A minibinder against a DUF4365 domain from Actinokineospora

The surface this binder covers is a patch of beta strands, bordered by loops and a short stretch of helix, on a DUF4365 domain-containing protein from Actinokineospora. The binder, 68 residues long, meets it mainly through its fourth, fifth and sixth strands. All structures and binding effects described here are computed predictions, not laboratory measurements.

Target sequence: MVDHRRVVADRAINRVTSLFQESGHVVQRIDGHNDFGEDLYVSLNESRRPTGYTIAVQVKGGASYRSARGYRVRVRQHRDSWRKANAPVVCIVYDPTTDHLCWANASEQLRRTQHLRSIEVLRTDILNATSVDAFVQHMGQYIAAAREPAP

Starting binder: RARIRFFRYGGRNYFMVYDDGDYYFPFPLPSDPSDYRVYVFDQRDFILVIVRHRKTGVGYVFTFRRRR

Computed backbone of the complex, before any changes:
Amino acid sequence: MVDHRRVVADRAINRVTSLFQESGHVVQRIDGHNDFGEDLYVSLNESRRPTGYTIAVQVKGGASYRSARGYRVRVRQHRDSWRKANAPVVCIVYDPTTDHLCWANASEQLRRTQHLRSIEVLRTDILNATSVDAFVQHMGQYIAAAREPAP
Amino acid sequence: RARIRFFRYGGRNYFMVYDDGDYYFPFPLPSDPSDYRVYVFDQRDFILVIVRHRKTGVGYVFTFRRRR
């Protein structure tokens, strides 16, 4: 039996994969039966050159939890894995009603708020062919800052 | 093709990436190698290794540029 939520989730993963690949990045999908919810690993390129950075991407299809400003992605069982990962975790929400992908740096939010229960994904943080380069720049800056000692 | 080798040194578990005679830095594992699932993706310009704990889901991602 085909679950419509699974169809939307698969469409979301396909949309994210296509976006990053067409923008010149390398996408690796982990087995769909992965116990811990990361769906994709994206190795980022800049001007067709490897940056050496890889991010983990959590993709949600449909309304994970619509809110006034966008979406919420529950942290729940992912807290330890997302907090302890040595690569940034990015949440991407696909909304089939708008056909938009929206993103948030989950690692950044968890570093700012230790008890955070949900990742806030803003409706205005759209990820598409025109914004993906800015996204890559942001993640590169985030990774570089995370490697520097705190003042 | 890239390979993973596990070893113990000083009572600690490590893994090392090995690619056609080249060695990449050994990395400590918090627990026994059997506790981890390893994914190796051999790309043209780099090797991506993902080491994920089977029970906790804590993952380590390593990107190695090829020396060739």

Each variant is made from the running best, initially the starting binder, and compared with it. Changes are always in the binder.

The first variant combines R54->Y, at a loop residue that grazes target F36, with V58->N, at a sixth-strand residue resting on target K84. Predicted binding holds, and neither change is kept. The tyrosine also only grazes F36, while the asparagine lies against target S81, suggesting that this edge of the interface has some tolerance.

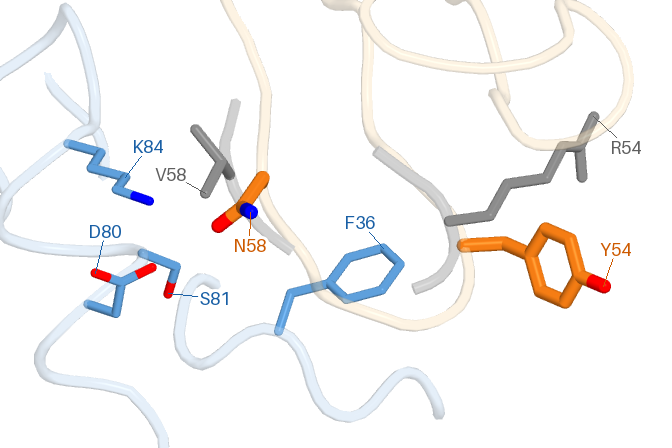
V58->N and R54->Y near target F36, S81 and K84, with old side chains gray, new ones orange and target residues blue. In every panel, a dashed line is a polar contact in that particular model; the text counts only contacts that most of the models share.

F41->L replaces a fourth-strand ring that lies on target Q28 and I30. The variant is predicted to be a worse binder than the running best and is set aside. It has no reliable placement on the target, perhaps because leucine cannot cover both residues as a broad, flat ring does.

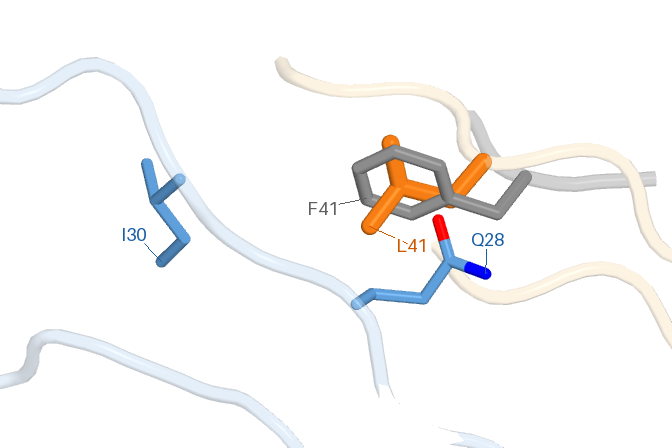
F41->L with target Q28 and I30.

D45->E lengthens a loop residue touching target P50, and I50->T alters a fifth-strand residue touching target Y41. The modelled bond with the target is far weaker, so the pair is dropped. No dependable complex emerges. Putting a hydroxyl against the tyrosine ring at the expense of hydrocarbon may be costly, although the glutamate could contribute.

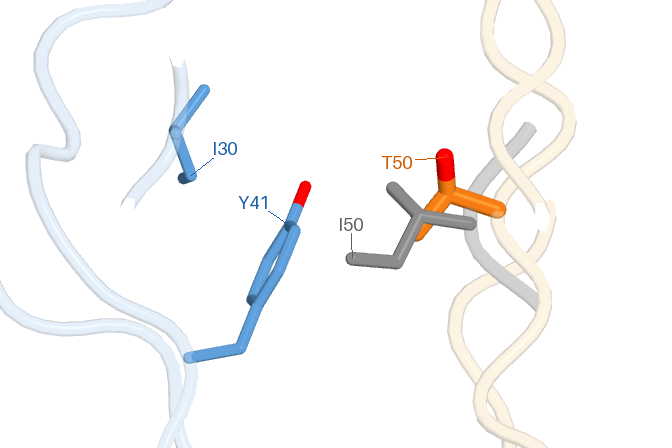
I50->T with target I30 and Y41.

L48->T and I50->Y change two fifth-strand residues, the first touching target Q28 and T54, the second target Y41. Predicted binding worsens greatly, and the starting binder stays. The binding arrangement becomes uncertain. Shrinking one side chain while enlarging its neighbor plausibly spoils a close hydrophobic fit.

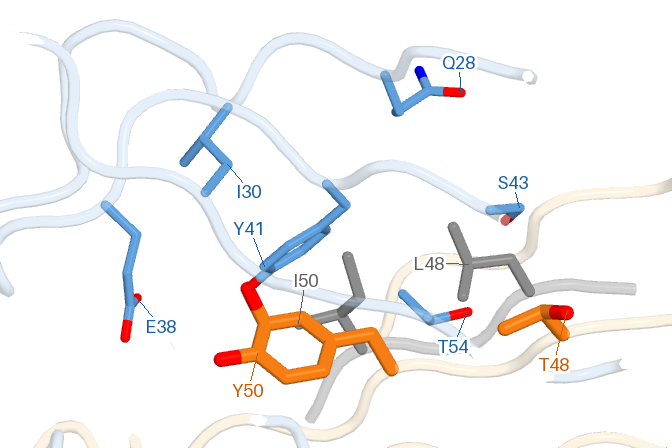
I50->Y and L48->T with target Q28, I30, Y41 and T54.

G59->F adds a side chain in the sixth strand, where glycine only skims target A85 and N86. The variant is predicted to be a better binder and becomes the running best. The ring settles against target E38, Y41, A56, A85 and V89. It probably fills a largely hydrophobic hollow that glycine leaves empty.

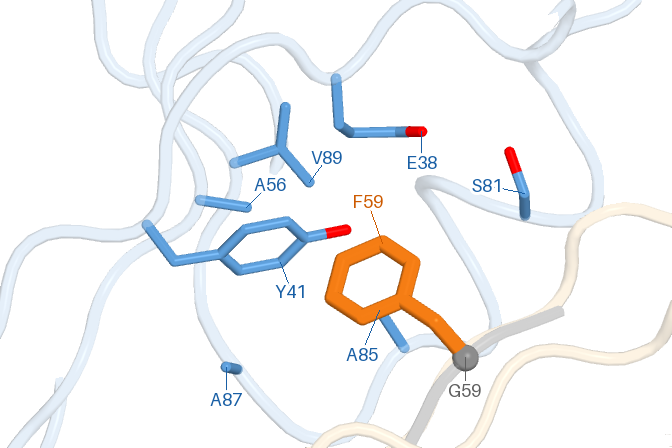
G59->F among target E38, Y41, A56, A85 and V89.

L48->I and I50->L swap isomers at residues now touching target T54 and target I30 and Y41, respectively. The computed bond with the target is weaker, and the swap is discarded. Binder I48 makes only glancing contact with target S43 and T54, binder L50 keeps Y41 but loses I30, and binder V61 also loses Y41. Since size and hydrophobicity are unchanged, the position of the branch seems to matter.

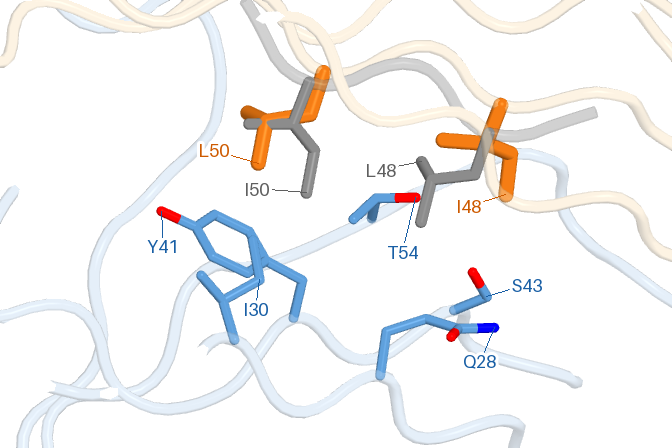
I50->L and L48->I with target I30, Y41, S43 and T54.

Q43->Y changes a loop residue that touches target V26 and hydrogen-bonds to target S43. With it comes R65->L, at a sixth-strand residue without steady contact. Predicted binding improves, and both changes are carried forward. The tyrosine stays on V26 and hydrogen-bonds to target Q28, while the leucine reaches target P50 and G52. Binder F46 shifts from those two residues onto target V26 and S43, and binder T63 gains a hydrogen bond to target T54. Either change could help by adding nonpolar contact.

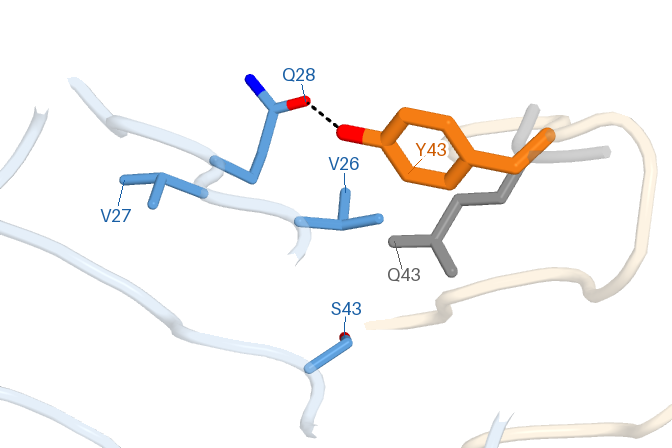
Q43->Y with target V26, Q28 and S43.

The next variant carries L48->F, R52->Y, R54->K and T63->M. The old leucine touches target Q28 and T54, the first arginine rests on target F36 and the second grazes it, and the threonine touches target G52 and hydrogen-bonds to T54. This is predicted to be a far worse binder than the running best and is not kept. Its position on the target is unresolved. Crowding by phenylalanine and loss of the threonine hydroxyl are both possible causes.

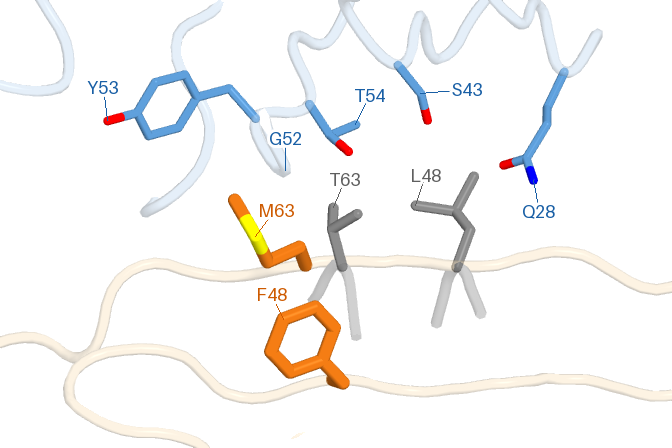
T63->M and L48->F with target Q28, G52 and T54.

F25->P changes a loop residue with no steady contact, and Y39->R a fourth-strand residue lying on target I30. The modelled bond is about as strong as in the running best, which stays. The proline makes no lasting contact, the arginine merely brushes I30, and binder V58 loses target S81. Full coverage of I30 by this position appears dispensable here.

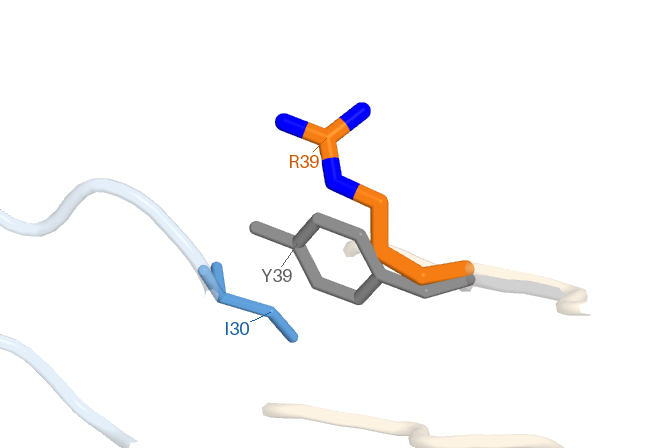
Y39->R with target I30.

F41->L returns, at the ring on target Q28 and I30, alongside G57->N, V61->Y and T63->Q in the sixth strand. The glycine skims target F36 and S81. The valine touches target Y41, T54 and A87, with a backbone hydrogen bond to N86, and the threonine touches target G52 and hydrogen-bonds to T54. Predicted binding worsens sharply, and all are dropped. No convincing complex forms in the model. F41->L is already unfavorable alone, and larger side chains may also hold the sixth strand away from the target.

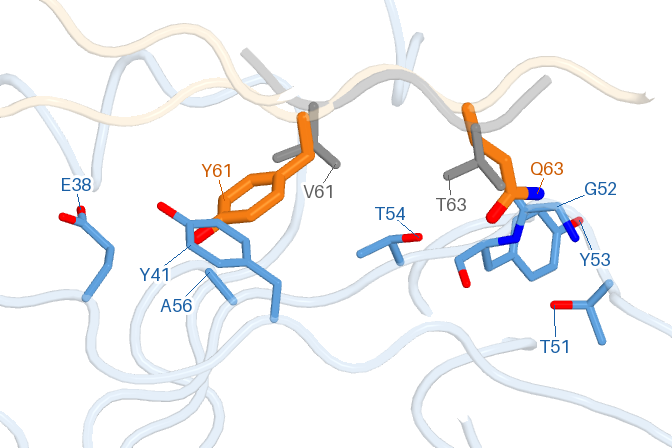
V61->Y and T63->Q, laid onto the earlier design's pose, with target Y41, G52 and T54.

Y39->R, at the tyrosine on target I30, is now paired with D45->L, at the aspartate on target P50. The variant is predicted to bind about as well as the running best and does not replace it. The arginine again brushes I30 and the leucine keeps P50. Binder F46 gains target P50 and binder F59 gains target S81, but these additions bring no evident net benefit.

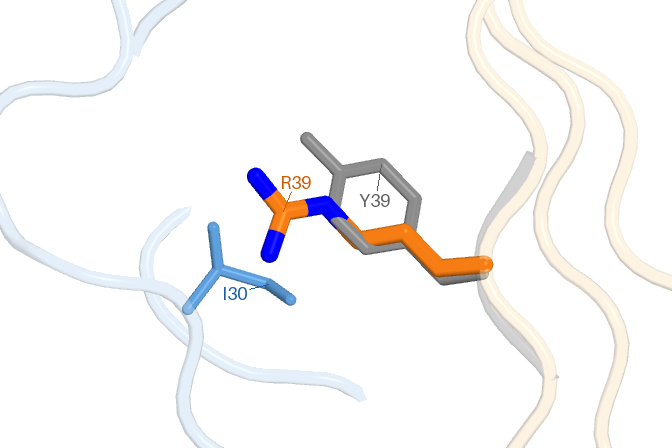
Y39->R beside target I30.

D45->L, again at the contact with target P50, comes with Y9->R in the first strand, F27->N in a loop and V51->F in the fifth strand, three sites without steady target contact. The computed bond is stronger, and this becomes the running best. The leucine lies on P50, joined by binder F46, while the other three remain out of contact. Leucine suits a proline ring, but the previous variant makes the same contacts without a gain, so they do not by themselves explain the result.

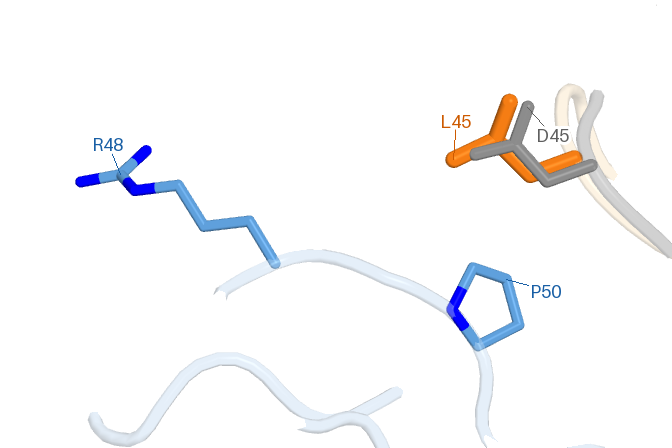
D45->L with target R48 and P50.

Y18->L changes a second-strand residue with no steady target contact. Predicted binding holds, and the tyrosine is retained. The leucine is also clear of the target, which probably accounts for the indifference.

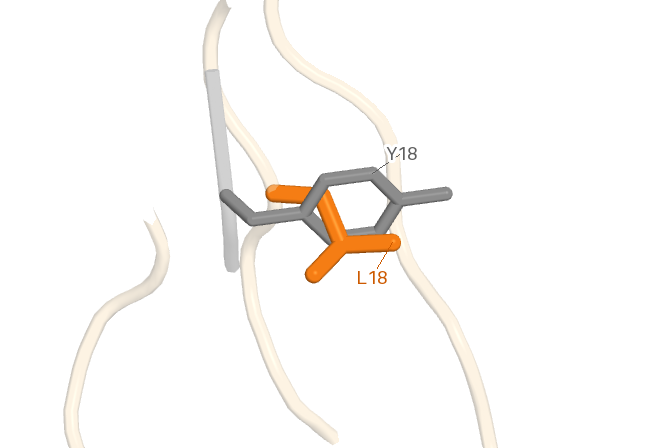
Y18->L, with no target residue close enough to be drawn.

Y39->E puts an acid in place of the ring on target I30. The variant is predicted to be a far worse binder and is discarded. It cannot be placed with confidence. Because arginine is tolerated in two earlier variants, losing the ring seems an incomplete explanation; the negative charge may be repelled by nearby target aspartates such as D35.

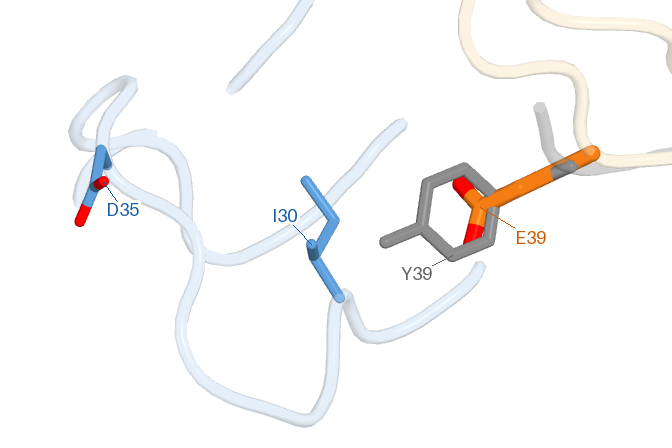
Y39->E with target I30 and D35.

Y39->R, at the same contact with target I30, is combined with V58->I, at the valine on target S81 and K84. The modelled bond is far weaker, and the running best is unchanged. The arginine grazes target I30 and D31, and the isoleucine keeps only K84. Binder L48 loses target Q28, and binder I50 loses target I30. The bulkier branched residue may displace the sheet, though the arginine could also be less acceptable after the intervening changes.

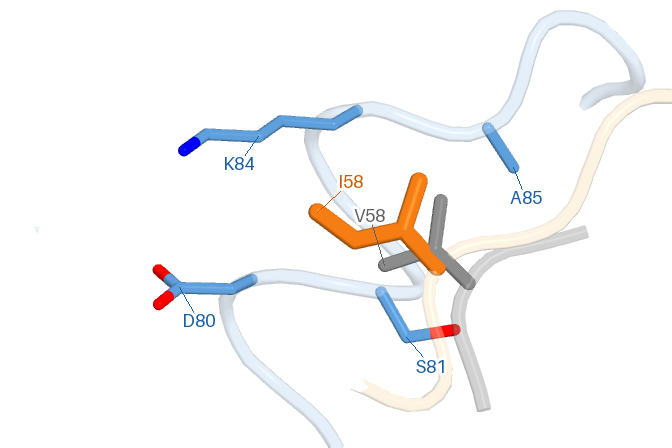
V58->I with target S81 and K84.

R52->K alters a fifth-strand residue that now forms a salt bridge with target D39, and F64->I a sixth-strand residue without steady contact. Predicted binding improves, and both changes are kept. Lysine preserves the salt bridge, and isoleucine makes no lasting contact with the target. The contacts do not explain the gain or show which change supplies it.

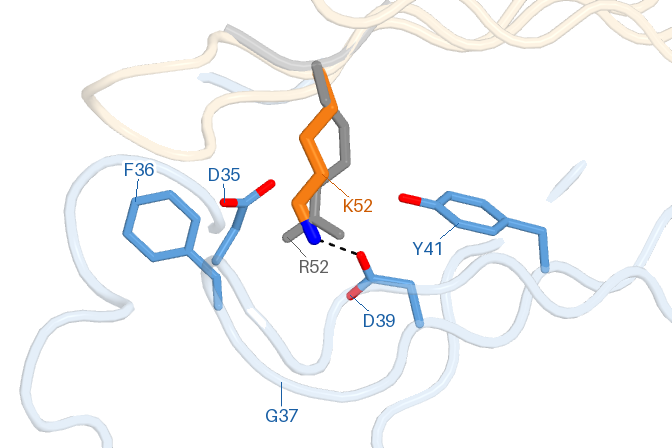
R52->K with target F36 and D39.

Y43->W enlarges the residue that touches target V26 and hydrogen-bonds to Q28, while F59->L replaces the ring among target Y41, A56, A85 and V89. This is predicted to be a far worse binder than the running best and is set aside. The model finds no trustworthy arrangement. Leucine may underfill the hollow, and tryptophan lacks the tyrosine hydroxyl, but their effects cannot be separated.

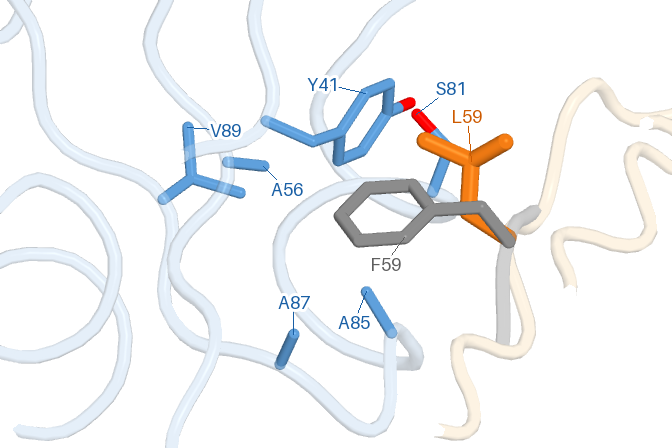
F59->L among target Y41, A56, A85 and V89.

The best design overall is therefore the one completed by R52->K and F64->I, which also carries Y9->R, F27->N, Q43->Y, D45->L, V51->F, G59->F and R65->L. It is predicted to bind far better than the starting binder, with a confidently modelled interface.

Final binder: RARIRFFRRGGRNYFMVYDDGDYYFPNPLPSDPSDYRVYVFDYRLFILVIFKHRKTGVFYVFTILRRR

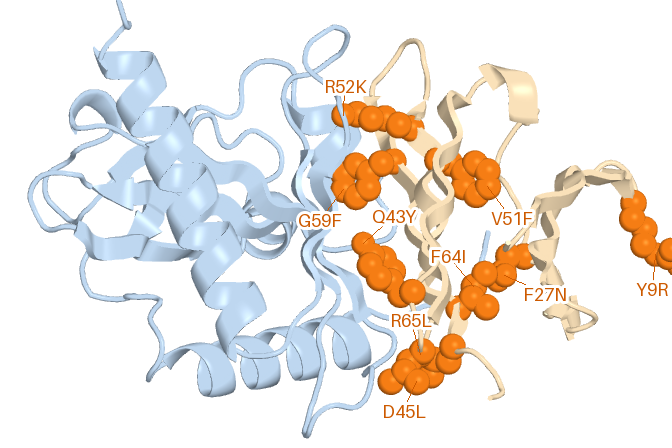
The whole final complex, with the target pale blue, the binder pale orange and side chains that differ from the start as orange spheres.

The predictions favor a closely fitted, mostly hydrophobic face on the binder. Single changes give the clearest evidence: phenylalanine at binder position 59 for the hollow beside target Y41, A56, A85 and V89, phenylalanine at 41 over target Q28 and I30, and no glutamate at 39. Combined changes support keeping binder L48, I50 and V61 against the region of target Y41 and T54, with binder Y43 and F46 on target V26 and leucines at 45 and 65 on target P50.

The favored polar contacts are the hydrogen bonds from binder Y43 to target Q28, binder T63 to target T54 and the binder V61 backbone to target N86, plus the salt bridge from binder K52 to target D39. The predictions argue against reshaping the pair at binder positions 48 and 50, even with isomers, and more tentatively against added bulk at 58, 61 and 63.